# Side-chain swaps in a minibinder against a JAB-like toxin 1 domain-containing protein

The target was the JAB-like toxin 1 domain-containing protein from Chryseobacterium.

Target sequence: MILFLYNGKELNYFHFLAVNTNKEWNYSKLFKDGIFGDTTLYLITSQHRIGDVTTHGIPENYAKNGYTWLETGHSHPFGFLMKESGYFSTNWPSGFNSSGTIKPGDGDRKTFENNKAIMPEKAWIFLPTQQNPNIIYYNDKKFWFPNQNKENVHQ

Starting binder sequence: MITPKFKGKDELLKEFIKLINETGELEAVIVEDTPKRKVVEVKDKDGNIAAKVYVERGNLGYDTDDPIIIKTLDNVLLKIYLLAVQAEDKVYN

Structure prediction before any mutation:
Amino acid sequence: MILFLYNGKELNYFHFLAVNTNKEWNYSKLFKDGIFGDTTLYLITSQHRIGDVTTHGIPENYAKNGYTWLETGHSHPFGFLMKESGYFSTNWPSGFNSSGTIKPGDGDRKTFENNKAIMPEKAWIFLPTQQNPNIIYYNDKKFWFPNQNKENVHQ
Amino acid sequence: MITPKFKGKDELLKEFIKLINETGELEAVIVEDTPKRKVVEVKDKDGNIAAKVYVERGNLGYDTDDPIIIKTLDNVLLKIYLLAVQAEDKVYN
Repeated sequence: MILFLYNGKELNYFHFLAVNTNKEWNYSKLFKDGIFGDTTLYLITSQHRIGDVTTHGIPENYAKNGYTWLETGHSHPFGFLMKESGYFSTNWPSGFNSSGTIKPGDGDRKTFENNKAIMPEKAWIFLPTQQNPNIIYYNDKKFWFPNQNKENVHQ
Repeated sequence: MITPKFKGKDELLKEFIKLINETGELEAVIVEDTPKRKVVEVKDKDGNIAAKVYVERGNLGYDTDDPIIIKTLDNVLLKIYLLAVQAEDKVYN
């Protein structure tokens, strides 16, 4: 879905979806310079089935076709167990152990690694059922909380 | 940033059912209604089950293999969001 909201409040809609559903949602912001003006895309996509990649390759395709991928993240509806699937959503990106070490196989880490040439420097996970942290950053090598970098020492 | 939250599973589910039925293309029917869980079958014009929608612990979920049905249900959630914020916002779908 390509979505434009008044005053660029597309992230607010993403948060509404994440807080009020038990689905994974992806948010992506992309940008392209044009001869006749600049284009900013806001892409919000839903998980089709439990365990699907929530982007469905859509922002990746734009990034391969002249768009700069400025921002990407998705939600983890932590703590929900889908009876029909037995799937679990965790408080950290898939492809890592909870300790932060790399876990072999498909997942958020591997997807970042496979797309590293087009990805932003980091992606994020929104945790709708938590406060502090409600955001986790990650790339292909690690995940971290916002409170653990130089910005967080100012509390 | 302030994120709207529906205060109860009944309020969100009622709006979801209402808007599904208003499409004229889908019919929503409650098939389970317990204190802990509600389940709605969403049927297409031919009477086939297109999706199941459930509410547990105050959160709405649905799971279906059909991309067209997913888009339709996601657009219903967008309409609910816009109504909830009484938005002057413009939305492109």

All structures and binding outcomes described here were predicted by computer, and none was measured in an experiment.

## K5E/N59E/D65N

In the starting binder, loop residue K5 hydrogen-bonded to the backbone of target V19, strand residue N59 lay against target T21 and F80, and loop residue D65 rested on target R49. The three swaps together were predicted to be tolerated, and the starting sequence remained the working design.

E5 had no lasting contact, E59 moved onto target L81, and N65 stayed on target R49. Binder K9 also reached target N20. The lost contacts were apparently either dispensable or offset by the new ones.

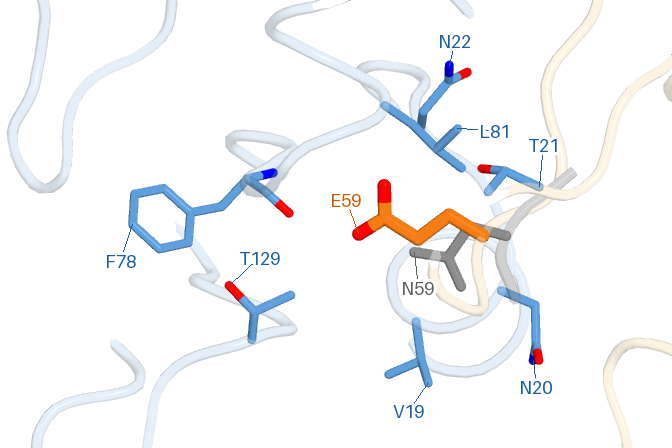
N59E is shown near target V19, N20, T21, N22 and L81, with the old side chain gray, the new one orange and target residues blue. Each close-up shows one of several predicted models, with close polar atoms joined by dashes; some don't hold up in repeat predictions, and the text doesn't count them.

## K5E/L78E/Y81I

This mutant paired the K5 swap with two in the binder's second helix. There L78 contacted target Y13, including through a backbone hydrogen bond, and Y81 lay across target N12, Y13 and F16. The combination was expected to reduce affinity sharply and was dropped.

No reliable bound arrangement emerged. Since K5E had appeared in a tolerated mutant, the helix swaps were the likelier cause: one put a charge beside an aromatic patch, and the other removed a ring that covered it.

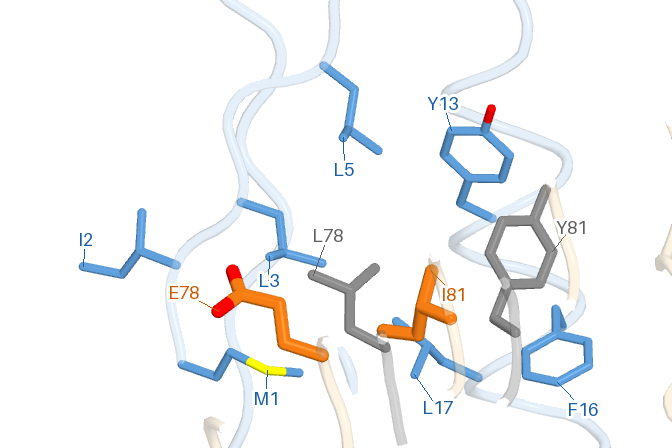
Y81I and L78E are shown with target L3, L5, Y13, F16 and L17.

## D63N/Y81N

Binder D63, on the fourth strand, had no persistent target contact, whereas Y81 covered target N12, Y13 and F16. Replacing both with asparagine was predicted to be severely damaging, so the working design stood.

The mutant could not be placed on the target with confidence. A small amide offers little surface to two aromatic side chains, which made position 81 the more plausible culprit.

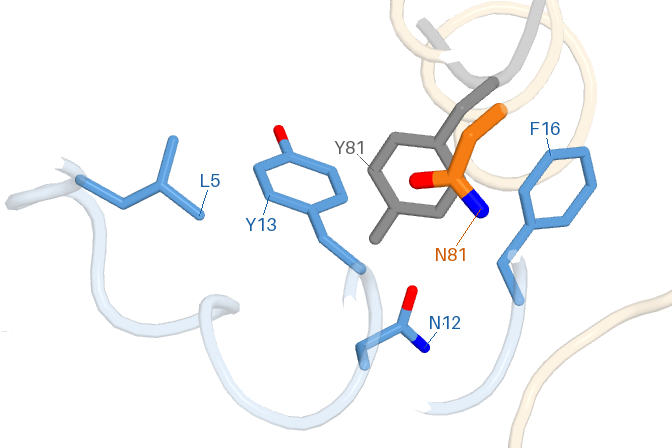
Y81N is shown beside target L5, N12, Y13 and F16.

## N59S/I70K

Binder N59 touched target T21 and F80, while I70 in the second helix leaned on target H48. This pair was expected to reduce affinity and was not kept.

The binding geometry was uncertain. Serine may have been too short to reach its neighbors, or lysine may have been a poor substitute for a compact hydrophobic group against the histidine ring.

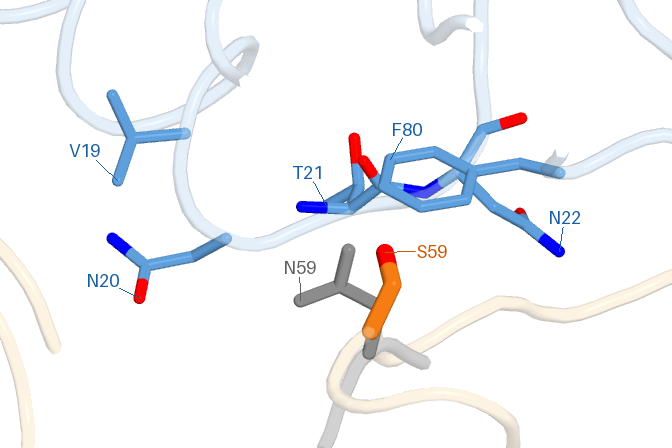
N59S is shown among target V19, N20, T21, N22 and F80.

## L78N/I80R

In the second helix, binder L78 sat on target Y13 and I80 only grazed target F16. Both swaps together were predicted to be tolerated, with no clear gain, and the working design was unchanged.

N78 and R80 made only glancing contact with those same residues. The binder shifted, so that its F6 met target N20 and its Y62 hydrogen-bonded to target K23 and H48, while its P4 left target F16. These new contacts may have compensated, and leucine at 78 was evidently not essential.

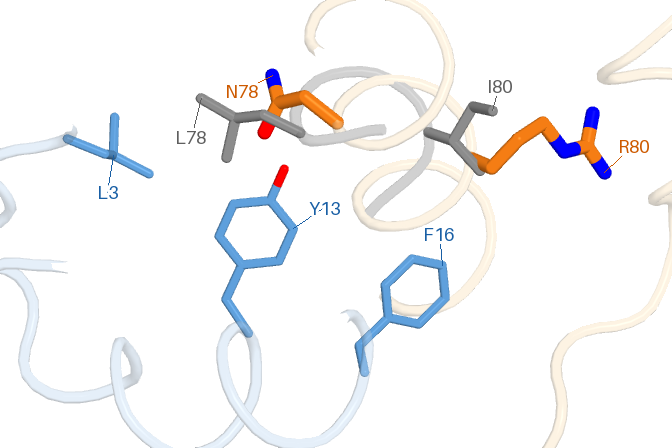
L78N and I80R are shown with target L3, Y13 and F16.

## N59K/Y81F

Binder N59 bordered target T21 and F80, and Y81 spanned target N12, Y13 and F16. The double swap was predicted to be advantageous, and this mutant became the working design.

K59 hydrogen-bonded to the backbone of target V19 and lay along target T21, N22 and F80. F81 kept the tyrosine's partners and added target K9. As the binder repositioned, its D74, L78 and V85 picked up target M1, L3 and K9, respectively. Lysine's reach probably let it donate to a backbone carbonyl, while phenylalanine preserved the ring, though their contributions could not be separated.

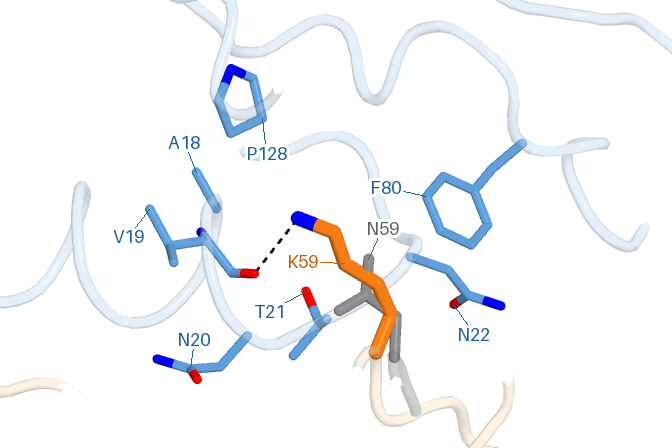
N59K is shown near target A18, V19, N20, T21, N22 and F80.

## E27Q/R57K/K59E

Binder E27, on the first strand, was away from the target. Loop residue R57 touched target F80 and hydrogen-bonded to the backbone of target G79, and K59 bonded to the backbone of target V19. The swaps were expected to reduce affinity and were discarded.

Q27 remained out of contact, K57 sat near the like charge of target K83, and E59 merely brushed target N20 and F80. Glutamate cannot donate a hydrogen bond to a carbonyl. That could explain why it was acceptable in place of asparagine earlier but appeared costly in place of lysine.

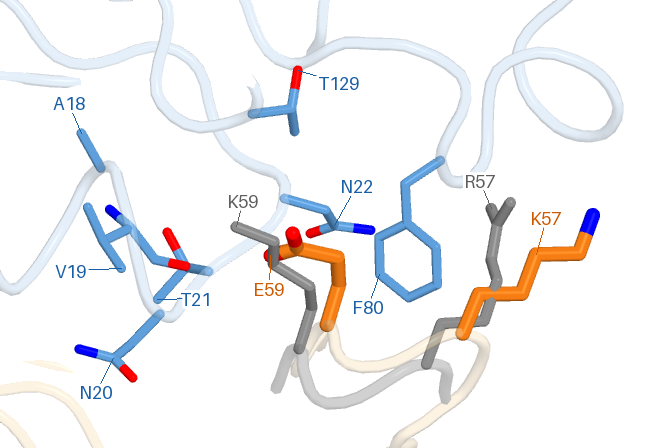
K59E and R57K are shown with target V19, N20, T21, N22 and F80.

## L60E/G61K

On the fourth strand, binder L60 formed backbone-to-backbone hydrogen bonds with target N20 and N22, and G61 lightly touched N22. The prediction was a large loss of affinity, and neither swap was retained.

No dependable complex was obtained. Backbone pairing requires a close approach, which a different side chain at 60, or a long one replacing glycine, may have obstructed.

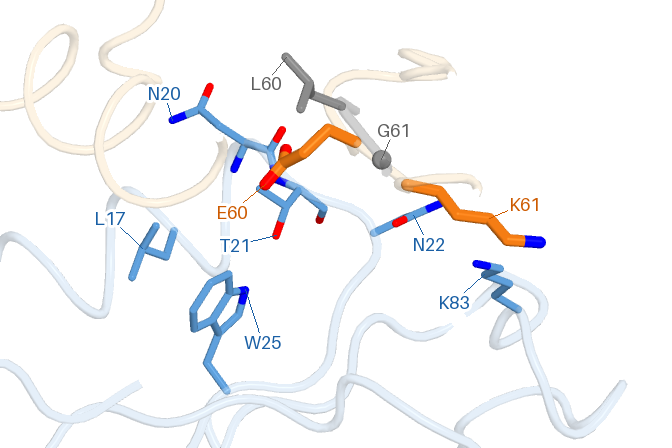
L60E and G61K, laid onto the earlier design's pose, are shown with target L17, N20, T21, N22 and W25.

## Y62F/L78Y/A84Q

In the working design, binder strand residue Y62 skimmed target K23 and K83. Helix residue L78 contacted target L3 and Y13, while A84 had no regular partner. This mutant was expected to enhance affinity and was carried forward as the working design.

F62 settled against target H48, Y78 lay on target Y13, and Q84 just reached target F16. Binder D74 gained a hydrogen bond to target H48 and I80 closed on target F16, although V85 drew back from target K9. Ring-to-ring contact at 62 and 78 plausibly helped, but no swap was tested alone.

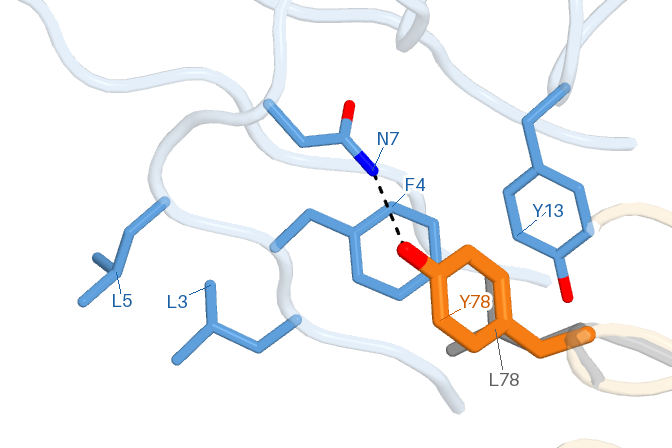
L78Y is shown near target L3, F4, L5, N7 and Y13.

## E56Y/F62R/D63T

Of these three binder strand residues, only F62 had a consistent partner, target H48. The mutant was predicted to be highly damaging and was set aside.

Its position on the target was unresolved. Arginine removed the ring next to target H48 and brought positive charge toward target K23, a possible explanation, although the other swaps could have disturbed the binder's sheet.

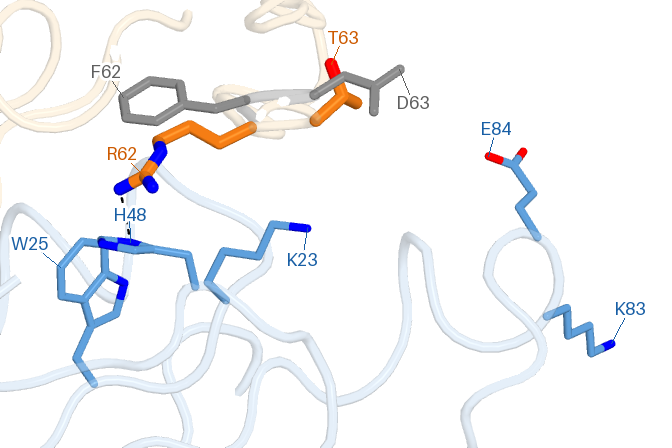
F62R and D63T are shown with target K23, W25, H48, K83 and E84.

## R37Y/D65L

Binder R37, on the second strand, did not engage the target, and loop residue D65 was in marginal contact with target R49. Affinity was expected to fall with these swaps, so the working design was retained.

Y37 stayed clear of the target, while L65 packed against target R49. Hydrogen bonds from binder K59 to the backbone of target A18 and from binder D74 to target H48 disappeared. The added hydrophobic contact apparently did not make up for them.

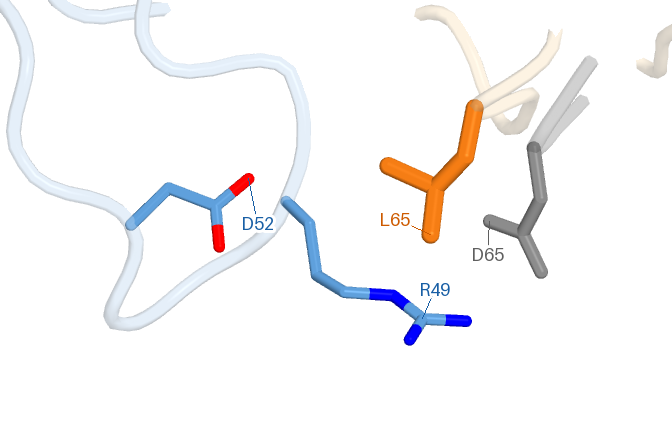
D65L is shown beside target R49 and D52.

## D74T/F81T/Q84I

All three positions lay in the binder's second helix. D74 hydrogen-bonded to target H48 and the backbone of target M1, F81 covered target K9, N12, Y13 and F16, and Q84 grazed F16. A steep drop in affinity was predicted, and the mutant was abandoned.

No convincing binding mode was found. Once again the ring at 81 had been removed, this time along with the carboxylate at 74. Three beta-branched residues might also have destabilized the helix.

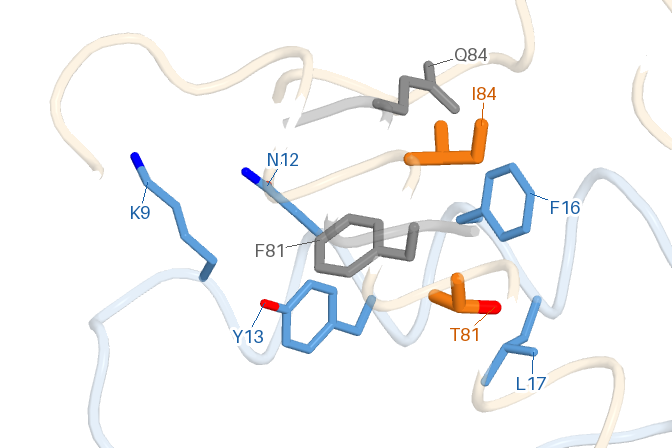
F81T and Q84I are shown with target K9, N12, Y13, F16 and L17.

## P4L/E41D/V85E

Binder loop residue P4 and strand residue E41 had no stable target contacts at this stage, and helix residue V85 scarcely reached target K9. The trio was predicted to be advantageous and was adopted into the working design.

L4 and D41 remained off the interface, but E85 lay against target K9, which also formed a salt bridge with binder D89. Elsewhere, the binder's own K9 met target N20, and its F62 made a backbone hydrogen bond to target K23. Extra negative charge beside the target lysine was the most direct explanation, though the other swaps may have acted indirectly.

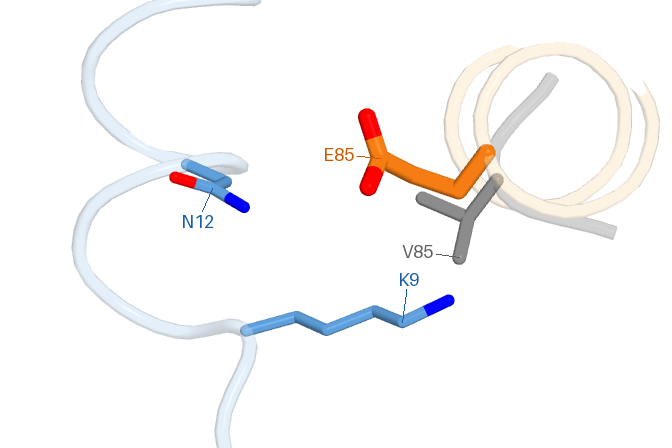
V85E is shown next to target K9 and N12.

## T3P/I17V/I20V

Neither binder T3, in the N-terminal loop, nor I17 and I20, in the first helix, touched the target consistently. The swaps were expected to reduce affinity and were not carried forward.

P3 brushed target H15, and the valines made no contact. Binder K59 gained target N20, but binder K9 lost it, and F62 lost its backbone bond to target K23. Smaller side chains may have loosened the binder's own packing, or proline may have redirected the loop.

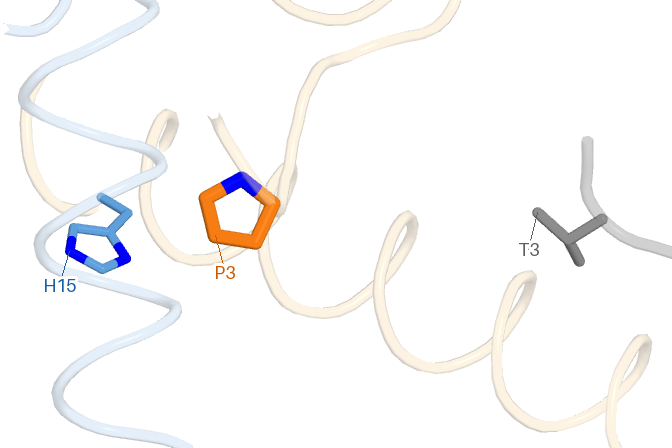
T3P is shown near target H15, with the old binder laid onto the new pose.

## T3P/D65Y/T72I

Binder loop residues T3 and D65 and helix residue T72 all lacked lasting contacts in the working design. Changing them was predicted to be very damaging, and the mutant was dropped.

Only Y65 found a partner, target R49. Binder R37 approached the like charge of target K83, while K59 lost a backbone bond to target P77, F62 lost its bond to target K23, and D74 no longer packed on target H48. As with leucine, a larger hydrophobic residue at 65 accompanied losses elsewhere, perhaps by nudging the binder out of position.

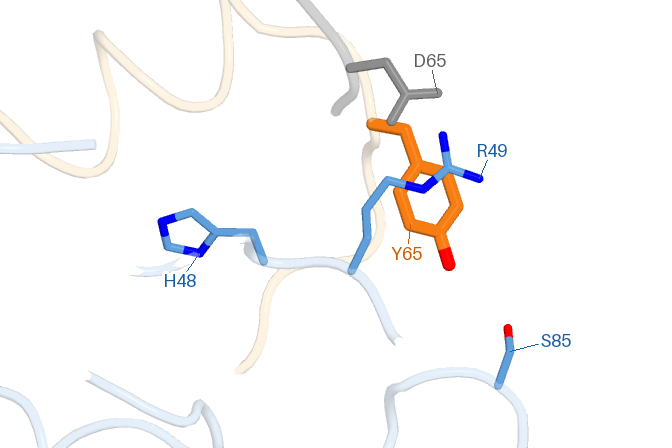
D65Y is shown with target H48, R49 and S85.

## T3P/Q86K

Binder T3 and second-helix residue Q86 had no regular target partners. This mutant was expected to reduce affinity, leaving the working design in place.

Neither new residue made contact, yet the binder shifted. Its Y78 gained target F4, while its K9 left target N20 and its K59 left target F78. The local contacts did not explain the shift. Every mutant containing T3P had fared worse in the predictions, though always with other swaps present.

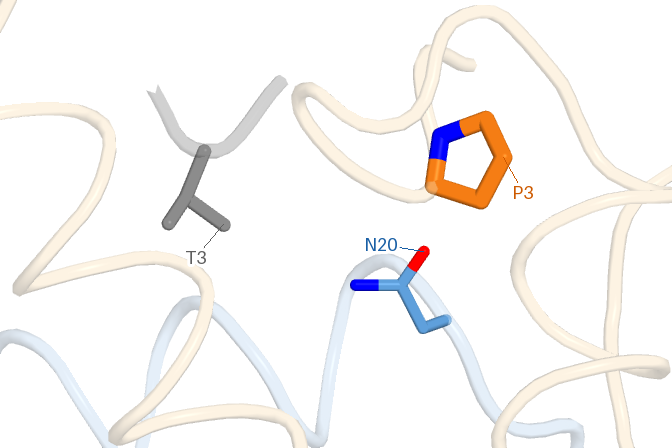
T3P is shown with target N20, the old binder being laid onto the new pose.

## L12F/L60F/D89Q

Binder L12, in the first helix, rested on target N20. L60 paired its backbone with target N20 and N22, and D89 formed the salt bridge to target K9. The swaps were predicted to be strongly damaging and were rejected.

F12 touched target F16 and N20, and F60 kept the backbone bonds, but Q89 hardly reached target K9. Binder K59 gained target F80 while losing target N22 and P77. The missing salt bridge, crowding by two new rings, or both could have been responsible.

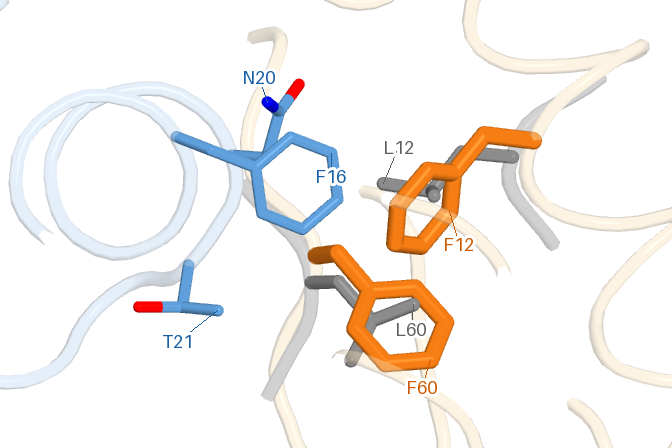
L60F and L12F are shown with target F16, N20 and T21.

## The final design

The best design combined N59K/Y81F, Y62F/L78Y/A84Q and P4L/E41D/V85E. It was predicted to bind far better than the starting binder, with a confidently modelled interface.

Final binder sequence: MITLKFKGKDELLKEFIKLINETGELEAVIVEDTPKRKVVDVKDKDGNIAAKVYVERGKLGFDTDDPIIIKTLDNVLYKIFLLQEQAEDKVYN

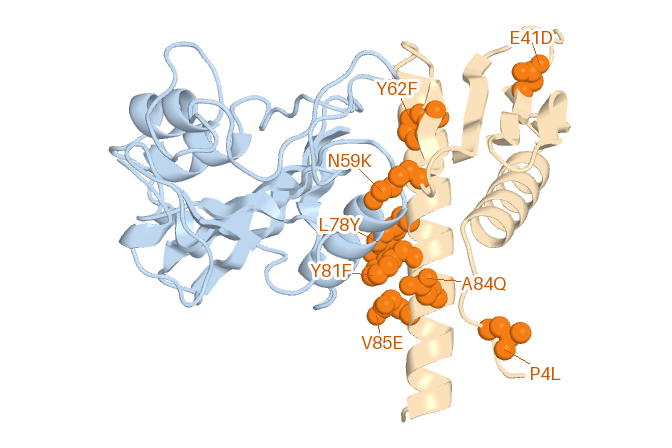
The whole final complex is shown with the target pale blue, the binder pale orange and side chains that differ from the start as orange spheres.

## What this target wants from a binder

The predictions favored a hydrophobic helix face against target Y13, F16 and L17, supplied by binder L77, Y78, I80 and F81. An aromatic ring at 81 was the most consistent preference. Position 78 was more permissive, although its final tyrosine contacted target L5 and Y13 and hydrogen-bonded to target N7. Farther along the helix, acidic residues at 85 and 89 suited target K9.

On the fourth strand, the models favored backbone pairing of binder L60 with target N20 and N22, next to a lysine at 59 that could bond to the backbone of target A18, V19 and P77. Binder K9 and L12 also contacted target N20, and R57 formed a salt bridge with target E84. Target H48 was best served by binder F62 and I70, with D74 as a hydrogen-bond partner.

The predictions argued against nonaromatic residues at 81, replacing K59 with an acid, altering L60 and G61, positive charge at 62 or 70, neutralizing D89, large hydrophobic residues at 65, and proline at 3. Each of these preferences was inferred from mutants carrying several swaps, so none was established for a single residue alone.